A proline on an exposed loop is the most distinctive feature of this site. It sits among short greasy side chains, while a neighbouring helix offers isoleucines, a tyrosine and a phenylalanine edged by charged residues. A binder here has to satisfy both oily and charged ground at once.

The target is a transcriptional regulatory protein from Bacillales, and the binder is a 77-residue, three-helix minibinder. Structures and binding effects alike are computed by a prediction model; none has been measured at the bench.

Target sequence: MSEKLITVMIVEDDEIAARIYEQFTSKLEGFQIIATATTGKQALEMLHVVTPDVLLLDIYLPDMNGIDLLREVRKHFRGIDVVMITAANDVETVREAIRGGAYSYIIKPIMIDKFMSTLEQYANTRHQLQQHTTIDQTAVDKLFTKAAHTPATKTVGTVTSLPKGIDKLTLKLIRDKMQETTQSMNADDLAALAGMSHSTVRRYLEFLVSINEVTVETFYGTVGRPERKYRWVPQKTTK

Starting binder, the first baseline: LSPRIKHFIQRFFNALPEFMSLYAYALRDPESTEQELEDLRDFFADMLDHYEKELKRDYPDEEGYQAMLDIINYLRQ

Co-folded model of the target and the binder:
Amino acid sequence: MSEKLITVMIVEDDEIAARIYEQFTSKLEGFQIIATATTGKQALEMLHVVTPDVLLLDIYLPDMNGIDLLREVRKHFRGIDVVMITAANDVETVREAIRGGAYSYIIKPIMIDKFMSTLEQYANTRHQLQQHTTIDQTAVDKLFTKAAHTPATKTVGTVTSLPKGIDKLTLKLIRDKMQETTQSMNADDLAALAGMSHSTVRRYLEFLVSINEVTVETFYGTVGRPERKYRWVPQKTTK
Amino acid sequence: LSPRIKHFIQRFFNALPEFMSLYAYALRDPESTEQELEDLRDFFADMLDHYEKELKRDYPDEEGYQAMLDIINYLRQ
């Protein structure tokens, strides 16, 4: 019954950066670093011996383009999800990574909050896909939202376009209701407060979690399933 | 500046805010111990030593060498 940890492999040429990312990961529950490589060749050699769940992959490696490594992983190691990390604002390189099947990407320098939120989103998506034998509309909307979500380096703290299935006026209503209370609420309580169906409210809450305006906590207070509670994260300024 | 030392400089100045975000996280976490904060300060000293060693080993004749050495020494204070 114990869930296995999500295993992480880091591919990063800067040893100090890799050690910092190991420290970031140590602050997350449910994750474990199993390997760190400093070159693309070393990473490929390690992938023949270990199979991580997630590969944190720098695009600019000393011996190869990380996009080429991404393509090798997609071709020969299909069970591994890839988060790209880059120091560059090269939109075409980022576009190639997305088209190559990267789960997400992050631009250096990586702040711990961005690192943790990215991996927490990955864990949530993985959990949702594993629980469903038939994909419902909520699961499809969440997958579409995550696939369309790309950290925009030029648009700070604001989503410039809304995913399909997210209405701007409904989103504003839910934001306003979340801001009226300082306490966390489950989706049923918020649905009752906002006058919406549970499935509608859950879809908007998961979107707000994906953009870090809302945090979610899991509570184990009753027999049966755990309860998820959502809380508004006050936003002062974006740095 | 040459492409070689530009890459080193970029790595160094990426690592600084990455470490500072980790340290700030630890400072605001009420469960952080004095030992954990001291370990992070030791990590920062090790980080500076690591980049200084690489700078001296790989870029001793590059334009920008002395400026980077001065910056590392300033941060060590």
């Amino acid at each position: 019954m114990s869930e296995k940890l999500i295993t992480v492999m880091i591919v990063e040429d800067d040893e100090i950066a890799a050690r910092i990312y190991e420290q970031f990961t140590s602050k997350l529950e449910g994750f474990q670093i199993i390997a760190t490589a400093t070159t693309g060749k070393q990473a490929l050699e390690m992938l023949h011996v270990v199979t991580p769940d997630v590969l944190l992959l720098d695009i600019y490696l000393p011996d190869m383009n990380g996009i080429d490594l991404l393509r090798e992983v997609r071709k020969h190691f299909r069970g591994i999800d890839v988060v790209m990390i880059t120091a560059a604002n090269d939109v075409e390189t980022v576009r190639e990574a997305i088209r190559g099947g990267a789960y997400s990407y992050i631009i250096k320098p990586i702040m711990i909050d961005k690192f943790m939120s990215t991996l927490e989103q990955y864990a949530n998506t993985r959990h949702q896909l594993q629980q469903h034998t038939t994909i419902d509309q909520t699961a499809v909307d969440k997958l579409f939202t995550k696939a369309a979500h790309t950290p925009a380096t030029k648009t700070v703290g604001t989503v410039t376009s809304l995913p399909k299935g997210i209405d701007k006026l409904t989103l504003k209503l839910i934001r306003d209701k979340m801001q009226e209370t300082t306490q966390s609420m489950n989706a049923d309580d918020l649905a009752a407060l906002a006058g919406m169906s549970h499935s509608t409210v859950r879809r908007y809450l998961e979107f707000l979690v994906s953009i870090n305006e809302v945090t979610v906590e899991t509570f184990y207070g009753t027999v049966g399933r755990p309860e998820r509670k959502y809380r508004w994260v006050p936003q002062k300024t974006t740095k | 500046l040459s492409p070689r030392i530009k890459h080193f400089i970029q790595r160094f100045f990426n690592a600084l805010p990455e470490f500072m975000s980790l340290y700030a996280y630890a400072l605001r976490d009420p469960e952080s111990t004095e030992q954990e904060l001291e370990d992070l300060r030791d990590f920062f000293a090790d980080m500076l030593d690591h980049y200084e060693k690489e700078l001296k080993r790989d870029y001793p004749d590059e334009e920008g060498y002395q400026a980077m050495l001065d910056i590392i020494n300033y941060l060590r204070q």

In the starting model, the binder's helix 1 lies along target loop residues D14 and P109 to M111 and helix residues I20 to K27 and I112 to M116. Its helix 2 covers I16, R19 and I20. Each variant below is compared with the baseline of the moment, and a better one replaces it.

## Y74→R

Were the binder to carry Y74→R, how would it fare against the target relative to the baseline?

Prediction: Likely better, and it becomes the baseline. Binder residue 74, on helix 3, has no steady target contact as tyrosine or as arginine. The one modelled gain is elsewhere: binder E36 forms a salt bridge with target K27. That pairing of opposite charges may help, but the contacts don't show how residue 74 would cause it.

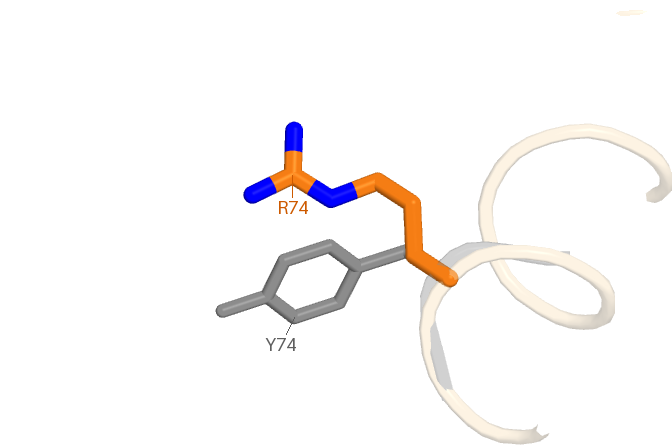
Close-up of Y74→R, old side chain in gray and new one in orange, with no target residue near enough to be drawn in blue. These views use one predicted model apiece and draw its polar contacts as dashes; a bond that most other predictions lack is treated as absent in the text.

## F43→Y

Tell me whether F43→Y affects how the binder binds the target.

Prediction: It seems to: binding weakens by a wide margin, so the baseline stays. F43, on helix 2, rests against target R19 and I20. With tyrosine, the model settles on no trustworthy placement, so there are no new contacts to read. The substitution adds only a hydroxyl, and that polar group is perhaps unwelcome beside greasy I20.

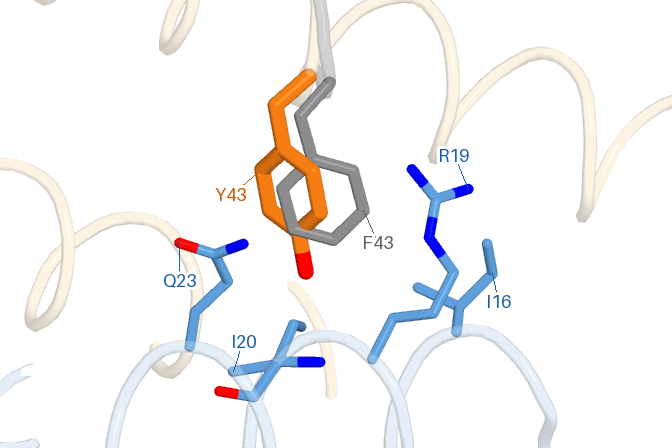
Close-up of F43→Y, laid onto the earlier design's pose, with target I16, R19, I20 and Q23.

## L22→Y with L40→Y

Is the L22→Y, L40→Y variant a weaker or stronger partner for the target?

Prediction: Weaker, it appears, and far weaker; the baseline holds. L22, on helix 1, packs against target Q23 and F24, while L40, on helix 2, only grazes Q23. The variant yields no interface the model trusts. Tyrosine is bulkier than leucine and carries a polar group, which may suit these spots poorly, but the pair can't be separated.

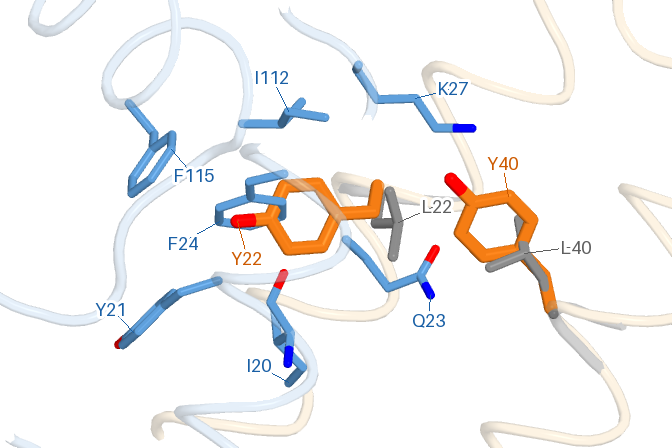
Close-up of L22→Y and L40→Y, laid onto the earlier design's pose, with target I20, Y21, Q23, F24, K27, I112 and F115.

## F19→Y

Would the F19→Y variant outcompete the baseline for the target?

Prediction: No, plausibly it would lose heavily, and the baseline is kept. F19, on helix 1, makes only a faint contact with target I20, yet the tyrosine version has no dependable modelled pose. The added hydroxyl makes the ring more polar, but so slight a contact doesn't explain so large a predicted loss.

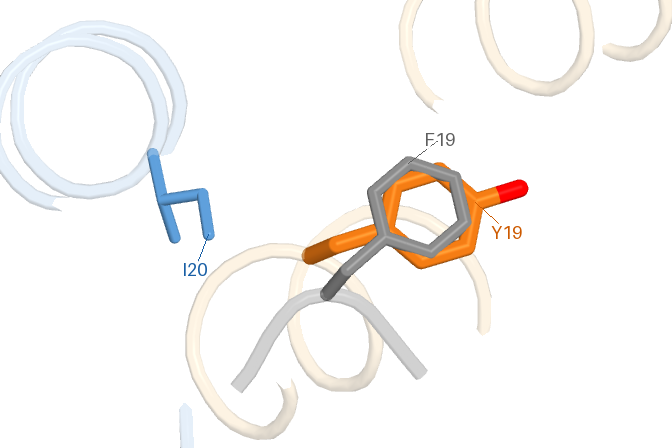
Close-up of F19→Y, laid onto the earlier design's pose, with target I20.

## R11→E with P17→L

Could you give me your best estimate of whether R11→E plus P17→L strengthens, weakens or preserves binding to the target?

Prediction: Weakens, by this estimate, and severely; the baseline is unchanged. Both residues are on helix 1. R11 forms a salt bridge with target D14, and P17 packs on target P109 and M111. The variant gives no reliable pose. Glutamate would set negative against negative at D14, a likely part of the problem, though leucine's share is unknown.

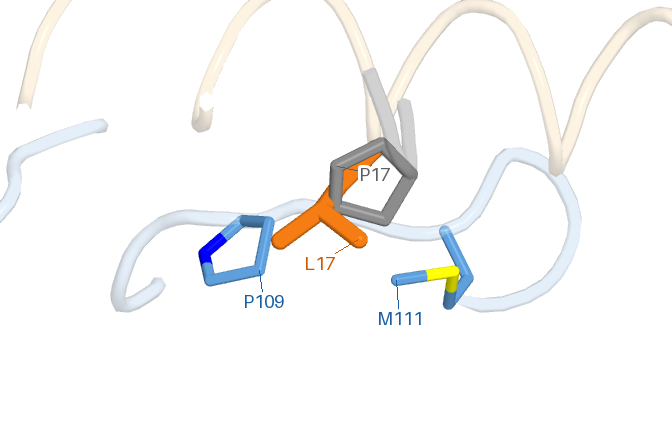
Close-up of P17→L, laid onto the earlier design's pose, with target P109 and M111.

## R11→S

Were the binder to carry R11→S, how would it fare against the target relative to the baseline?

Prediction: Likely much worse, so the baseline remains. This substitution stands alone, so the predicted loss belongs to it. R11 offers target D14 a positive charge; serine is small and neutral and cannot form that salt bridge. Losing the charge pairing probably matters, and the model no longer commits to a binding pose.

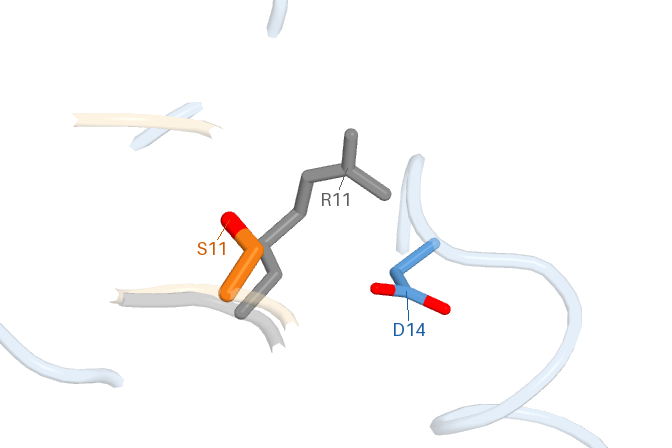
Close-up of R11→S, laid onto the earlier design's pose, with target D14.

## A15→M with F19→Y

Tell me whether A15→M together with F19→Y affects how the binder binds the target.

Prediction: It seems to: binding weakens greatly, and the baseline stands. A15 and F19, both on helix 1, make light contact with target I20, and A15 also brushes I16. No credible interface emerges for the variant. F19→Y alone was already predicted to be far worse, so it could account for this result; what the larger methionine contributes is hidden.

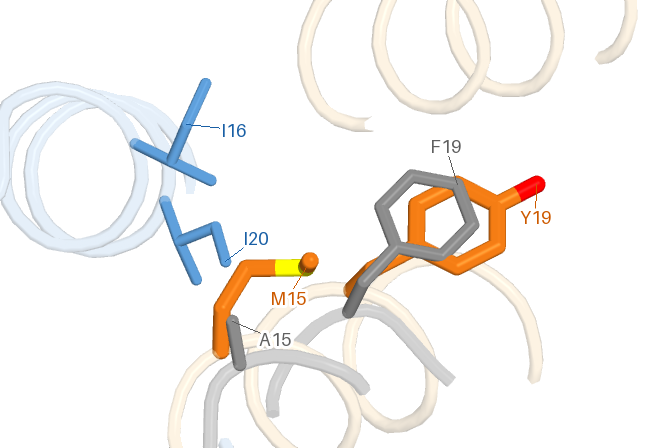
Close-up of A15→M and F19→Y, laid onto the earlier design's pose, with target I16 and I20.

## L22→V with Y25→D

Is the L22→V, Y25→D variant a weaker or stronger partner for the target?

Prediction: Weaker, it appears, by a large margin; the baseline doesn't change. L22 packs on target Q23 and F24, and its helix 1 neighbour Y25 covers K27, I112 and M116. The variant leaves the model without a convincing pose. Both replacements are smaller, and aspartate swaps an aromatic ring for a charge, so lost greasy contact is a reasonable suspect. Neither substitution can be blamed alone.

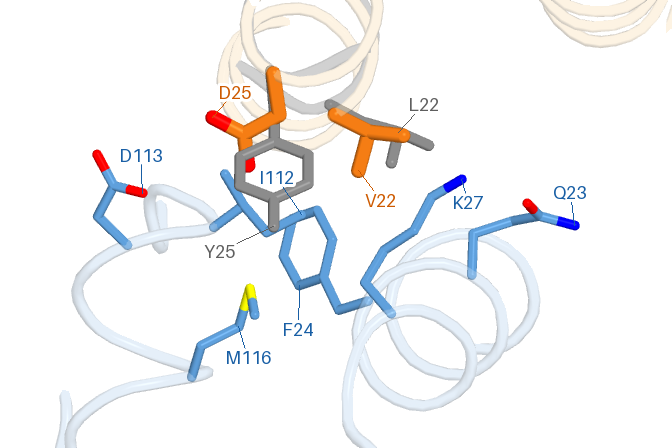
Close-up of L22→V and Y25→D, laid onto the earlier design's pose, with target Q23, F24, K27, I112, D113 and M116.

## N14→M with E18→F

Would the N14→M, E18→F variant outcompete the baseline for the target?

Prediction: No, plausibly it would lose by a wide margin, and the baseline stays. On helix 1, M14 still packs on target K108 and P109, as N14 did. E18 had touched I20, Y21, P109 and I110, with hydrogen bonds to Y21 and to the backbone of I110. F18 loses both bonds and the P109 contact but gains F24. The contacts alone don't settle why the predicted drop is so large.

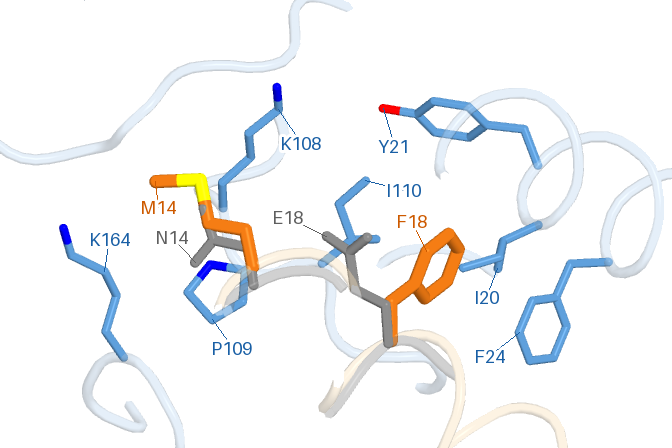
Close-up of N14→M and E18→F, the old binder laid onto the new pose, with target I20, Y21, F24, K108, P109, I110 and K164.

## E18→L with H50→K

Could you give me your best estimate of whether E18→L plus H50→K strengthens, weakens or preserves binding to the target?

Prediction: Strengthens, by this estimate, and the variant becomes the baseline. L18 gives up E18's hydrogen bonds but packs on target A17, I20, Y21, F24 and I110, a largely greasy patch that may suit leucine. On helix 2, H50 had packed on E15 and I16; K50 instead sits near R19, positive beside positive. The gain belongs to the pair, not to either substitution.

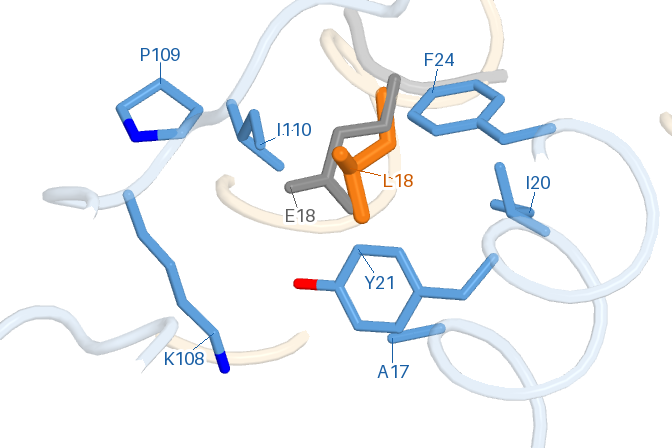
Close-up of E18→L, with target A17, I20, Y21, F24, K108, P109 and I110.

## P17→A with K50→H

Were the binder to carry P17→A and K50→H, how would it fare against the target relative to the baseline?

Prediction: Likely better, and it is carried forward as the baseline. A17 keeps the packing on target P109 that P17 had. H50 returns to packing on I16, and the like charges of K50 and R19 no longer face each other. That relief may contribute, but the two substitutions came together and share the credit.

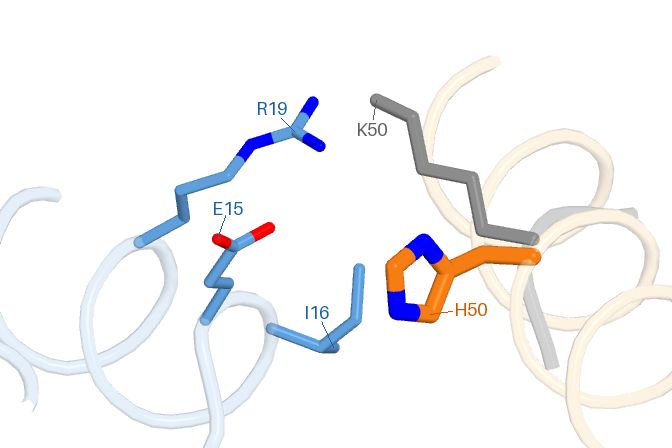
Close-up of K50→H, with target E15, I16 and R19.

## E31→A

Tell me whether E31→A affects how the binder binds the target.

Prediction: It doesn't appear to; the two look about equal, and the baseline stays. E31 lies in a binder loop and has no steady contact with the target, and neither does A31. Removing a charge that meets nothing would be expected to change little.

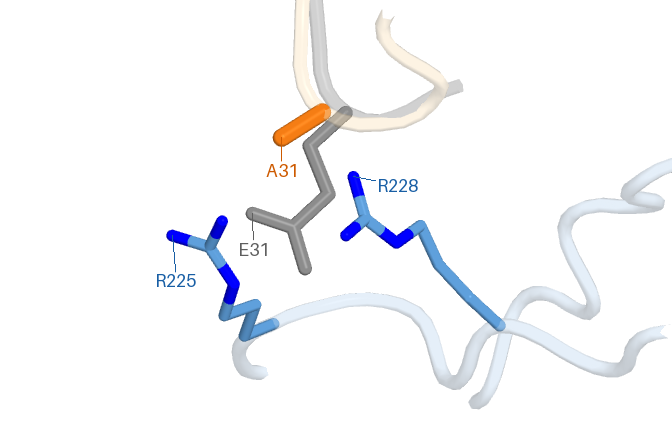
Close-up of E31→A, the old binder laid onto the new pose, with target R225 and R228.

## R11→M with L22→K

Is the R11→M, L22→K variant a weaker or stronger partner for the target?

Prediction: Weaker, it appears, and drastically so; the baseline is retained. Methionine cannot replace R11's positive charge opposite target D14, and lysine puts a charge where L22 packed on Q23 and F24. Either change could plausibly hurt, and the model offers no pose firm enough to tell them apart.

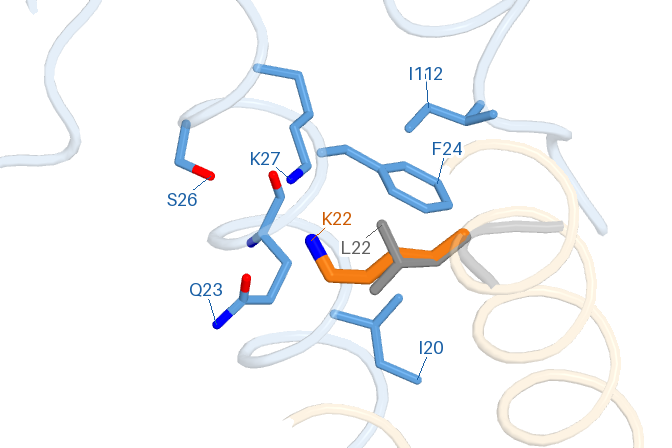
Close-up of L22→K, laid onto the earlier design's pose, with target I20, Q23, F24, S26, K27 and I112.

## Q10→Y with H50→E

Would the Q10→Y, H50→E variant outcompete the baseline for the target?

Prediction: No, plausibly it would lose, so the baseline holds. Yet the modelled contacts grow: Y10, on helix 1, packs on target A87, which Q10 did not reach, and E50 keeps I16 while adding a salt bridge with R19. Nothing in these contacts explains the decline. More contacts don't guarantee a better predicted binder.

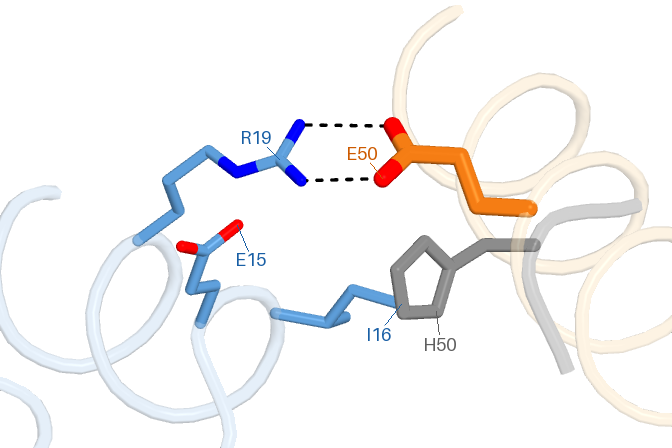
Close-up of H50→E, with target E15, I16 and R19.

## L18→M with S21→D and F43→R

Could you give me your best estimate of whether L18→M, S21→D and F43→R together strengthen, weaken or preserve binding to the target?

Prediction: Weakens, by this estimate, and strongly; the baseline is untouched. M18 keeps L18's contacts and adds target P109. D21, like S21, packs on M111 and hydrogen-bonds to the backbone of I112. R43 differs most: it leaves R19 and I20 for Q23, and the whole pose shifts. Swapping a greasy ring for a positive charge near R19 may be costly, but three substitutions are entangled here.

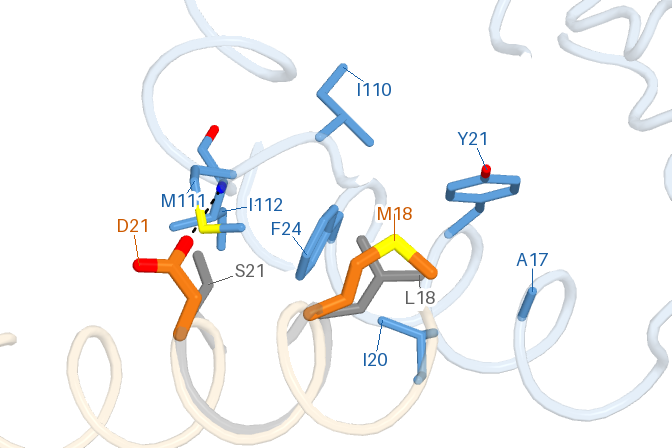
Close-up of L18→M and S21→D, the old binder laid onto the new pose, with target A17, I20, Y21, F24, I110, M111 and I112.

## H7→Y with Y25→E

Were the binder to carry H7→Y and Y25→E, how would it fare against the target relative to the baseline?

Prediction: Likely worse, and the baseline stays. On helix 1, Y7 keeps H7's hydrogen bond to target D13 and packs on it too. E25 holds only I112, where Y25 also covered K27 and M116, and the salt bridge from binder R28 to target D113 disappears. Losing the aromatic ring at 25 is a likely contributor, though the pair was tested together.

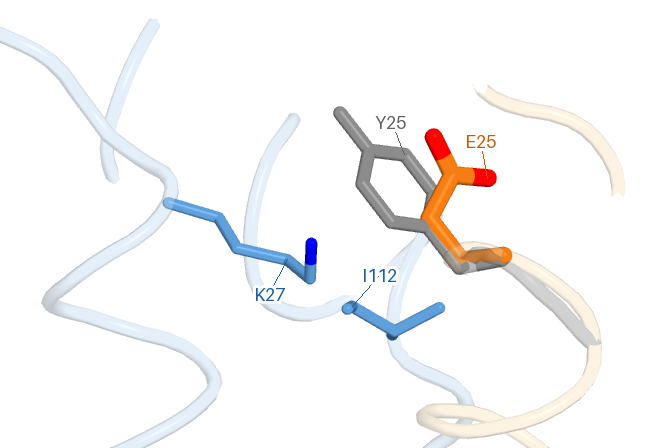
Close-up of Y25→E, the old binder laid onto the new pose, with target K27 and I112.

## L18→E with S32→T and R76→N

Tell me whether L18→E, S32→T and R76→N together affect how the binder binds the target.

Prediction: It seems to: binding improves, and this variant becomes the baseline. Glutamate returns to position 18, regaining hydrogen bonds to target Y21 and the backbone of I110 and contact with P109, while giving up A17 and F24. Binder D46 also gains a salt bridge with R19. Residues 32, in a loop, and 76, on helix 3, touch nothing steadily before or after. The polar contacts may help, but no single substitution is isolated.

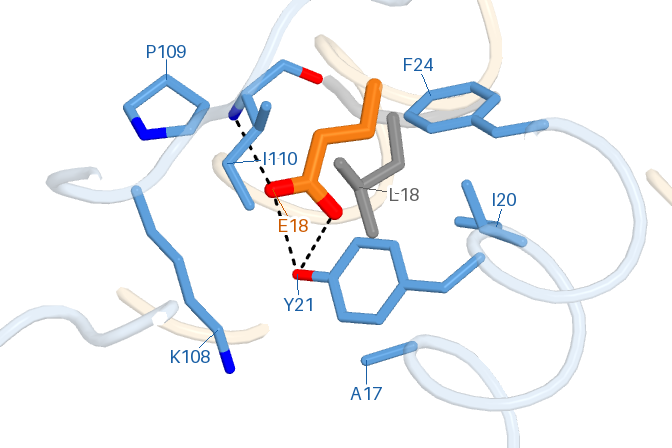
Close-up of L18→E, with target A17, I20, Y21, F24, K108, P109 and I110.

## R11→E with E18→D

Is the R11→E, E18→D variant a weaker or stronger partner for the target?

Prediction: Weaker, it appears, by a wide margin, and the baseline survives. R11→E reverses the charge facing target D14, so repulsion is a likely factor. Aspartate keeps E18's charge on a shorter side chain, but with no pose the model stands behind, its effect on the contacts with Y21 and I110 can't be judged.

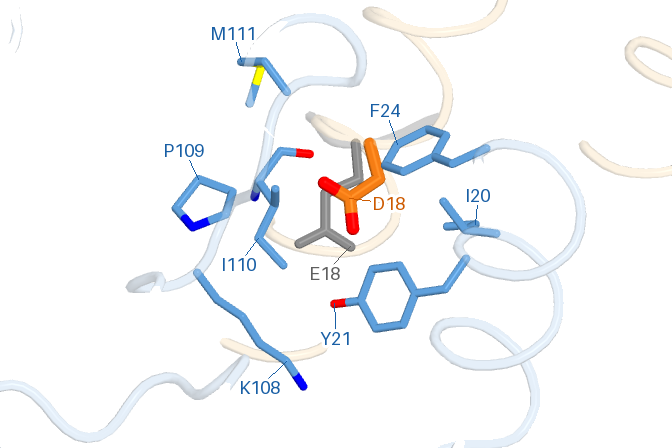
Close-up of E18→D, laid onto the earlier design's pose, with target I20, Y21, F24, K108, P109, I110 and M111.

## The design that stands

The overall best is the L18→E, S32→T, R76→N variant, predicted to bind far better than the start. It differs from the start at four positions: A17, T32, R74 and N76. Positions 18 and 50 are back to their original glutamate and histidine.

Final binder: LSPRIKHFIQRFFNALAEFMSLYAYALRDPETTEQELEDLRDFFADMLDHYEKELKRDYPDEEGYQAMLDIINRLNQ

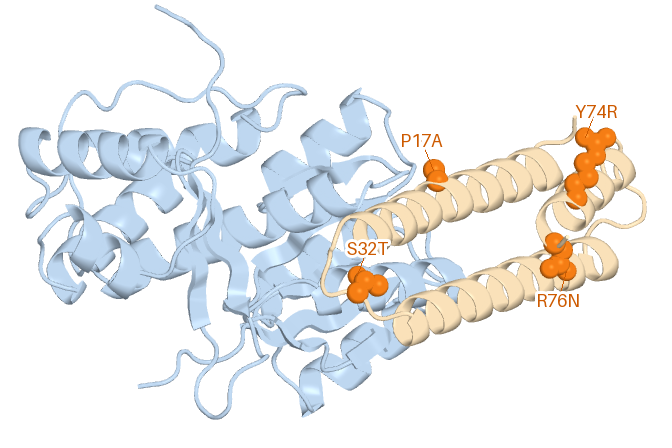
The whole final complex, target in pale blue and binder in pale orange, with the side chains that differ from the start as orange spheres.

## What this target wants from a binder

The predictions favor a positive charge at binder position 11, facing target D14. Serine alone is predicted to be far worse, and glutamate and methionine appear only in variants that fare equally badly.

They also favor phenylalanine at 43, against R19 and I20, and at 19. In both places a single added hydroxyl is predicted to be very costly, although the contacts at 19 don't explain why. Leucine at 22, against Q23 and F24, and tyrosine at 25, over K27, I112 and M116, look worth keeping: every replacement tried there sits in a losing variant, but always with a partner.

Position 18 is subtler. Glutamate, with its hydrogen bonds to Y21 and I110, is in the best design, yet leucine also appears in an improved one. Phenylalanine, methionine and aspartate appear only in losing combinations. At 17, near P109, small alanine is compatible with improvement. At 50, histidine is the safest choice on this evidence; lysine gives mixed signals, and glutamate appears in a worse pair despite its salt bridge with R19.

S21, R28, D46, M47 and Y51 also make contacts in the final model, but none has been tested alone. Away from the interface, position 31 tolerates change, and Y74→R is predicted to help for reasons the contacts leave open. Above all, avoid negative charge facing D14, be wary of positive charge near R19, and don't judge a variant by its contacts alone.